Designing a minibinder against a sigma-70 region 2 protein

The target is an RNA polymerase sigma-70 region 2 domain-containing protein from Gemmataceae, or possibly one domain of it. The site is mostly helical and mixes nonpolar side chains with many arginines.

Target sequence: MSASSFSQSDVARLLMQYRGALYAYIHSCVRNHADAEDIFQDVSVAVVESISKLKTEEGFFPWAREIAFRRVLVHRRTAKKEKAMNPHVIASLAEAVERVDNKQPISQRRKMLLECMESLPDKSRSLIARRYDGSGDSISAIARDSEQGVPAIYAKLHRIRAILRDCISHRLSKEAAE

Starting binder, 63 residues: MKFEKIEKLLQDAIKDYEYDVSELEKENEENGGSTEEEIEEEIEYIESLDILLFLVQVEKLLQ

Here is the predicted structure of the unmutated complex.
Amino acid sequence: MSASSFSQSDVARLLMQYRGALYAYIHSCVRNHADAEDIFQDVSVAVVESISKLKTEEGFFPWAREIAFRRVLVHRRTAKKEKAMNPHVIASLAEAVERVDNKQPISQRRKMLLECMESLPDKSRSLIARRYDGSGDSISAIARDSEQGVPAIYAKLHRIRAILRDCISHRLSKEAAE
Amino acid sequence: MKFEKIEKLLQDAIKDYEYDVSELEKENEENGGSTEEEIEEEIEYIESLDILLFLVQVEKLLQ
Repeated sequence: MSASSFSQSDVARLLMQYRGALYAYIHSCVRNHADAEDIFQDVSVAVVESISKLKTEEGFFPWAREIAFRRVLVHRRTAKKEKAMNPHVIASLAEAVERVDNKQPISQRRKMLLECMESLPDKSRSLIARRYDGSGDSISAIARDSEQGVPAIYAKLHRIRAILRDCISHRLSKEAAE
Repeated sequence: MKFEKIEKLLQDAIKDYEYDVSELEKENEENGGSTEEEIEEEIEYIESLDILLFLVQVEKLLQ
């Protein structure tokens, strides 16, 4: 028998690294927050149980996203939806995320993102980290802890993401010019 | 490119839901906070879409 290439601590790290993106994908597909949390939980269990099927670290997100896609489809068949996304849109989103992962090594994108995050003011870096690190706090939890409204927290996160996107764009432009 | 199409779909969806939030906020002010939970739920959903939009925009830059 071949030994697993990934330990339980590797699985935990990868799942935490991609928690924000994986949850966002699930939530975009199912709308209801509680259902999205349930699906994310099921996906997390399946990822841990199936880690021996993972070949490379770079393949983690597309593999985990495929598990999530299947669970989303099951949910849509069994649930009555009033504002659920059109199934064709869901399929398009899944396909787009898969193509995104196939074009560049995730480690290169992560490195540049991490560098840009280091340049953020401390408060901004702490806020964005709470959404994407191991805690994975909801906006509601962040709002309660900071005594701010949910809309205010969203606005701050949106602005921070714009700053990060601009930072990445500028770094890419400088690399091309050099 | 497929990224531009997905980006547009996400942007349009976010815009539509932000409009829904603005309508719920008006209702909330008129009715003494009656729609506060709905507003928070909608914003959680918009945030999830905005995270996905960010990922698409980053990958578009890297293409």

All structures and binding effects described here are computed, not measured. Each variant is made from the best design so far, called the parent sequence, and compared with it.

1. Q: Would Y17S/E47D hurt the binder's grip on the target? A: Yes, predicted binding is far weaker. In the parent sequence, E47 on binder helix 2 forms salt bridges with target R131 and R161, while Y17 on helix 1 only grazes target R31 and K83. The variant cannot be placed reliably, so contacts do not explain the loss, and neither replacement can be blamed alone.

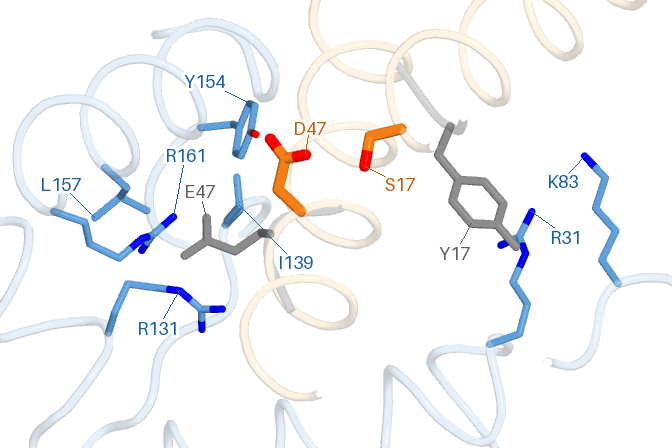
Y17S/E47D overlaid on the parent pose near target R31, K83, R131 and R161, with old side chains gray, new ones orange and target residues blue. The close-ups each come from a single predicted structure, whose polar contacts are dashed; only those that persist from model to model count as bonds in the text.

2. Q: Does E42D/F54D bring stronger binding than the parent sequence? A: No, modelled binding weakens greatly, with no dependable pose. On helix 2, binder E42 normally pairs with target R31, and binder F54 lies against target L113, R161, L164 and R165. Putting a charge beside those leucines is probably costly, though shortening residue 42 may contribute.

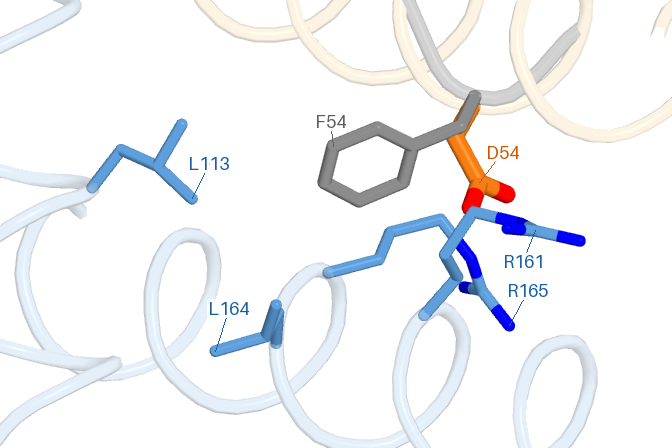
F54D overlaid on the parent pose, with target L113, R161, L164 and R165.

3. Q: Would E47T outcompete the parent sequence for the target? A: No, it is predicted to lose heavily. Besides its salt bridges, binder E47 touches target I139, Y154 and L157. No reliable pose emerges with threonine, which is plausibly too short and branched to engage target R131 and R161.

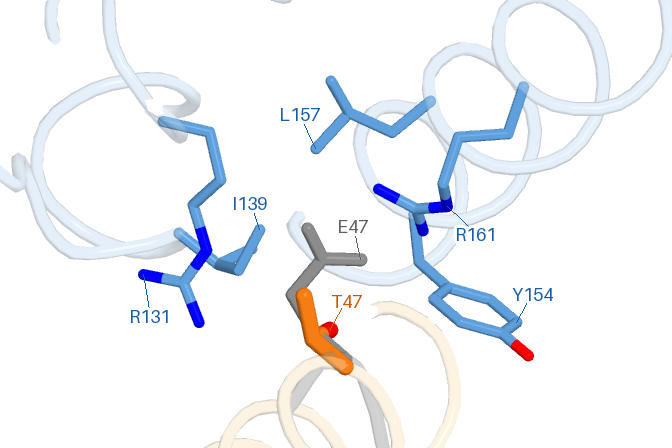
E47T among target R131, I139, Y154, L157 and R161.

4. Q: Would E44F/L49F loosen the binder's hold? A: Yes, binding is expected to weaken. On helix 2, binder residue 44 trades hydrogen bonds with target I139 and S140 for packing against V30 and R31, while binder residue 49 moves from target S28 to M85. Binder E42 also loses its salt bridge. The new packing apparently fails to repay the lost polar contacts.

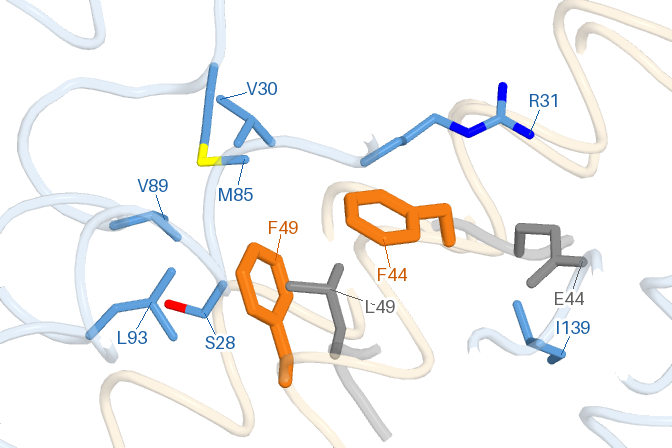
E44F/L49F with target S28, V30, R31, M85 and I139.

5. Q: Does M1I/F54I strengthen binding? A: No, computed binding falls sharply, leaving no trustworthy pose. Binder M1, in the terminal loop, has no steady partner, so suspicion falls on position 54. Branched isoleucine may fit poorly where the ring meets target L113 and L164, although the pair does not isolate that effect.

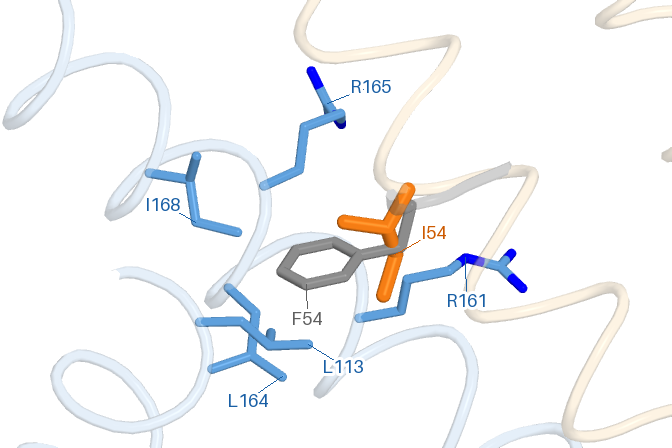
F54I beside target L113, R161, L164, R165 and I168.

6. Q: Would L55E/L62Y hurt the binder's grip? A: No, the predicted grip improves, and this becomes the parent sequence. At the end of helix 2, binder Y62 keeps leucine's contacts with target R109 and L172, though a backbone hydrogen bond to Q104 goes. Binder residue 55 leaves target A21 and only brushes other residues, while binder E44 gains a salt bridge to target R131. The broader ring may help, but the credit cannot be divided.

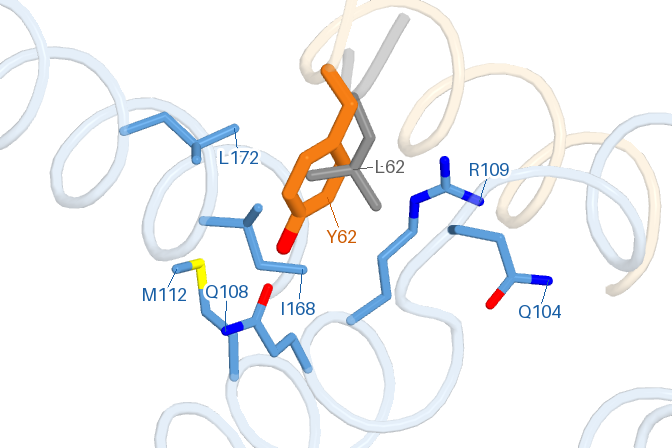
L62Y near target Q104, R109, I168 and L172.

7. Q: Does E47D alone give stronger binding than the parent sequence? A: Yes, stronger binding is predicted, and the replacement is kept. Binder D47 retains the salt bridges to target R131 and R161 while giving up L157, and binder I51 now reaches target Y132. A shorter acid may let the helix settle better. The loss in variant 1 therefore seems to depend on the accompanying sequence.

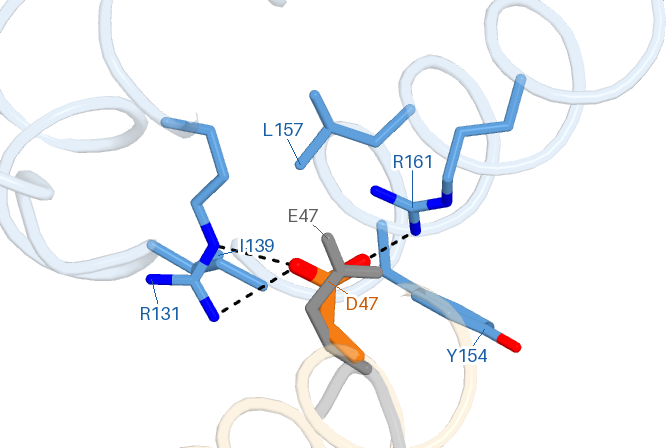
E47D with target R131, I139, Y154, L157 and R161.

8. Q: Would I6F/E44K outcompete the parent sequence? A: No, it is expected to lose. Binder residue 44 gives up its salt bridge to target R131 and its hydrogen bond to the I139 backbone, and lysine plausibly suits this positive neighbourhood poorly. On helix 1, binder F6 finds target F69, but the pose shifts and salt bridges to target R31 and K83 disappear.

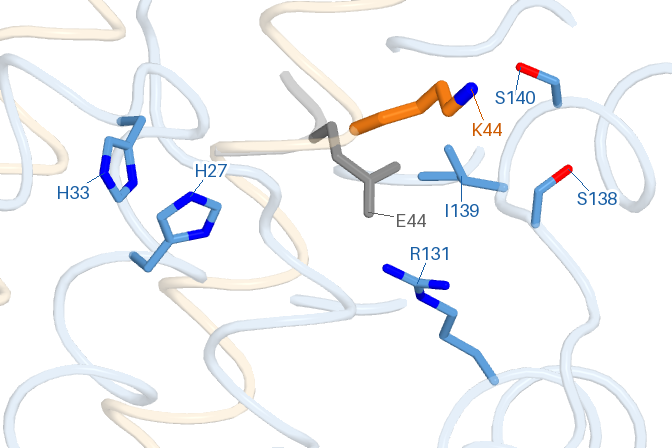
E44K near target R131, S138, I139 and S140.

9. Q: Would E40H/E41Y weaken the binder's hold? A: No, modelled binding holds steady, and the parent sequence stays. On helix 2, binder H40 rests on target V150 just as glutamate does. Binder residue 41 goes from skimming target R31 to lying against H33, a contact that seems to add little.

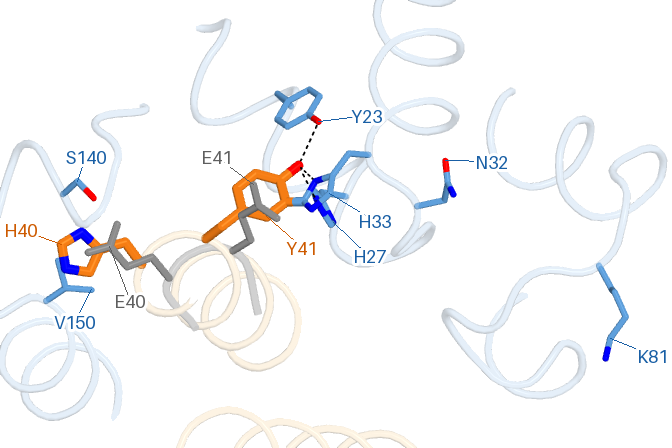
E40H/E41Y with target H27, H33, S140 and V150.

10. Q: Does F54L/Q57K bring tighter binding? A: No, predicted binding is far weaker. Binder L54 touches the same target residues as phenylalanine, while nearby binder residue 57 switches its hydrogen bond from target R165 to S169. Binder V58 loses target I168. These changes hardly explain so large a drop; leucine may fill the space less well, or lysine may be repelled by target R165.

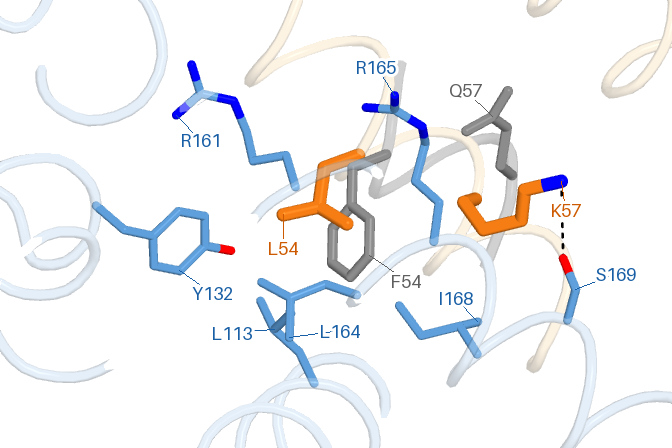
F54L/Q57K among target L113, L164, R165, I168 and S169.

11. Q: Would Y17S/E59Y beat the parent sequence to the target? A: Yes, it is predicted to win, and both replacements carry forward. On helix 2, binder residue 59 exchanges a salt bridge with target R109 for packing against V97, V100 and R109, plus hydrogen bonds to D101 and R109. Binder F3 gains target L93 and V97, while binder residue 17 lets go of target R31 and K83. Tyrosine's ring and hydroxyl plausibly suit this mixed patch, though its effect is not isolated.

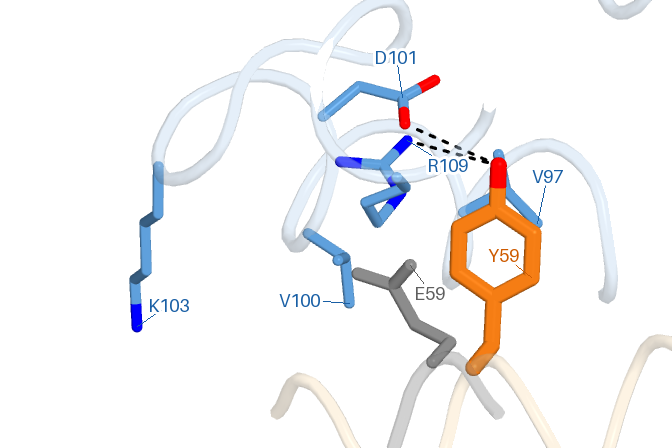
E59Y beside target V97, V100, D101 and R109.

12. Q: Would L52A/Y62R hurt the binder's grip? A: Yes, computed binding weakens. Alanine at binder position 52, on helix 2, loses leucine's contacts with target A24, Y25 and I90. Binder R62 hydrogen-bonds to target Q104 but lacks tyrosine's contacts with R109 and I168. Reduced packing at either position could be responsible.

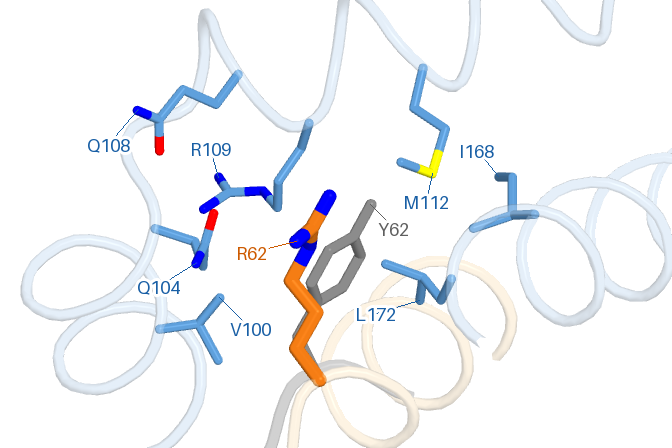
Y62R with target Q104, R109, I168 and L172.

13. Q: Does L9M/Y45E bind more strongly than the parent sequence? A: No, predicted binding is about equal, and neither replacement is kept. Binder residue 45, on helix 2, loses target H27, S28 and M85 but gains a salt bridge to R76. The pose shifts, and binder residue 9 on helix 1 moves from target V89 to M85. Gains and losses appear to cancel.

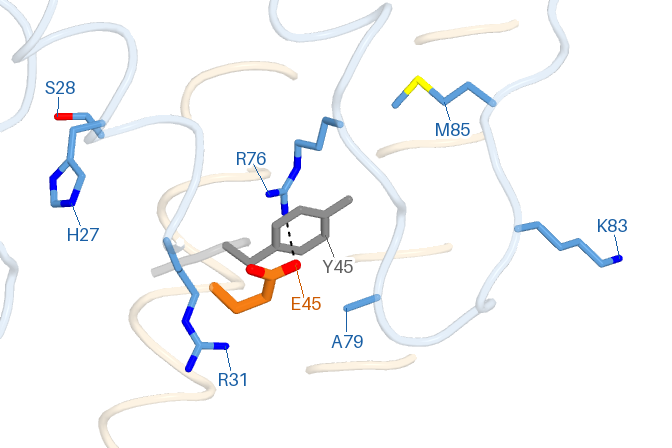
Y45E near target H27, S28, R31, R76 and M85.

14. Q: Would E41D/L61E outcompete the parent sequence? A: Plausibly not; they are modelled as evenly matched, so the parent stays. Binder residue 41 has no steady partner with either acid. Near the end of helix 2, binder E61 loses target I168 but hydrogen-bonds to S169 and touches L172, apparently a fair exchange.

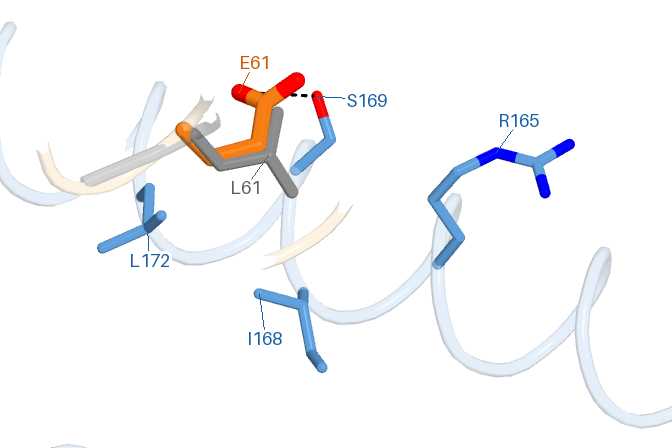
L61E beside target R165, I168, S169 and L172.

15. Q: Would D47H/L49V loosen the binder's hold? A: No, binding is expected to stay level, and the parent sequence is retained. Binder H47 meets target R131 and R161 through hydrogen bonds instead of salt bridges and also touches L157. Binder V49 keeps target S28 but loses M85. Engaging the arginines may thus matter more at position 47 than carrying a negative charge.

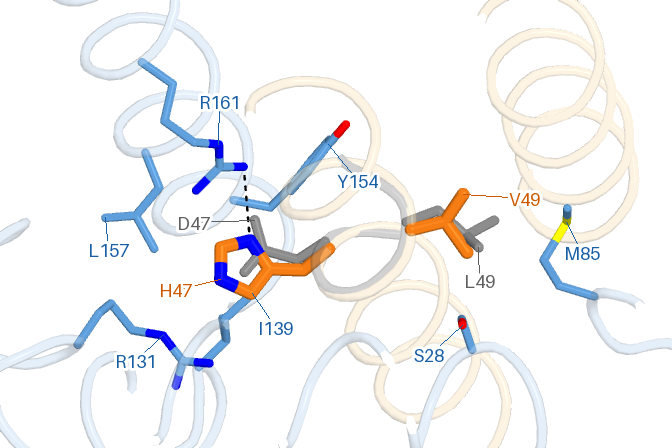
D47H/L49V with target S28, M85, R131, L157 and R161.

16. Q: Does M1L strengthen binding? A: No, computed binding matches the parent sequence, which stays. At the binder's tip, leucine keeps target V89 and adds S92, while a few polar contacts lapse elsewhere. Either nonpolar side chain seems adequate here.

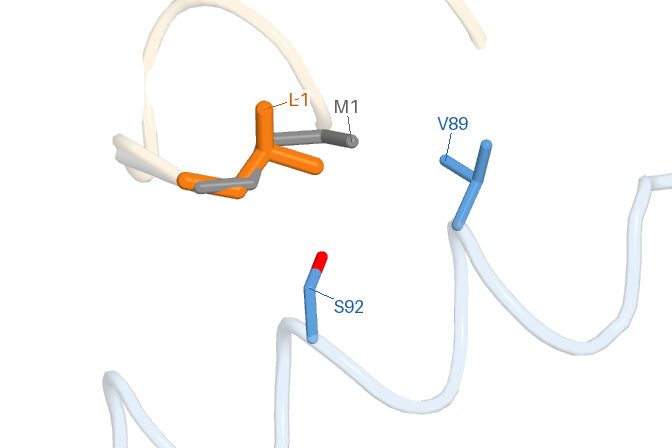
M1L near target V89 and S92.

17. Q: Would D20E outcompete the parent sequence? A: Plausibly not; the prediction is a tie, and the replacement is not kept. Binder D20 on helix 1 forms a salt bridge with target K83, whereas the longer glutamate finds no lasting partner. That bridge appears dispensable.

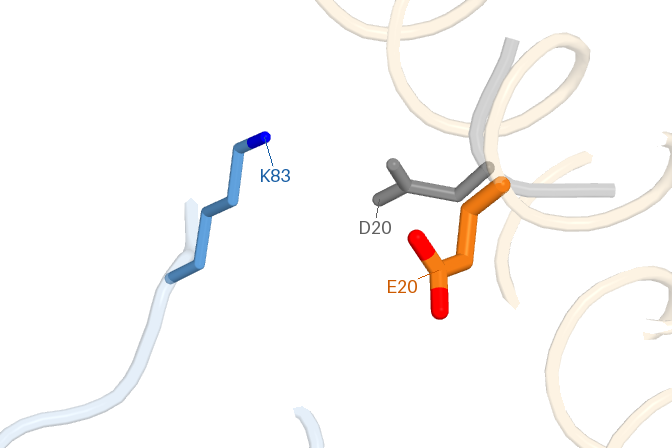
D20E beside target K83.

The best design is variant 11, which carries Y17S/E47D/L55E/E59Y/L62Y relative to the start. It is predicted to bind far better than the starting binder, and its interface is modelled with confidence.

Final sequence: MKFEKIEKLLQDAIKDSEYDVSELEKENEENGGSTEEEIEEEIEYIDSLDILLFEVQVYKLYQ

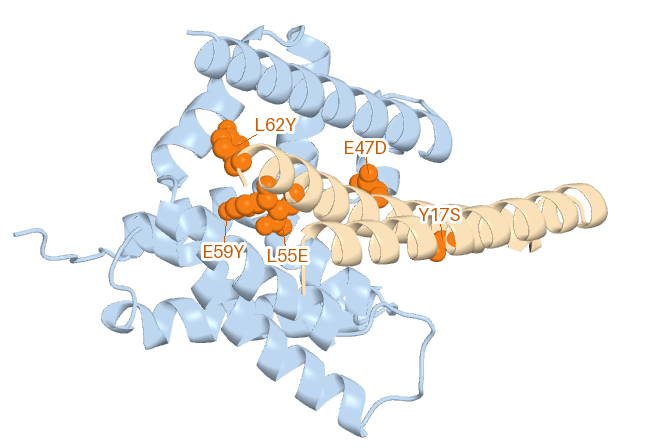
The final complex, with the target pale blue, the binder pale orange and side chains that differ from the start as orange spheres.

What, then, does this target want from a binder? The predictions favor an interface carried by helix 2, with support from nonpolar helix 1 residues such as F3. Binder E44, D47 and D50 offer acids to target R131 and R161. Position 47 seems to need a side chain that engages both arginines: aspartate is favored over glutamate once L55E/L62Y is present, and histidine is tolerated alongside L49V.

Farther along, the favored design has L52 against target A24, Y25 and I90, F54 against target L113 and L164, and tyrosines at 59 and 62 around target R109. These preferences rest on paired replacements. Binder positions 1, 9, 20, 40, 41, 45 and 61 accept the changes tried with little net effect.

The predictions argue against threonine at 47, and against variants that remove the ring at 54, put lysine or phenylalanine at 44, or combine alanine at 52 with arginine at 62. They also favor judging replacements in context, since Y17S/E47D severely weakens predicted binding in the starting sequence, yet both belong to the best design.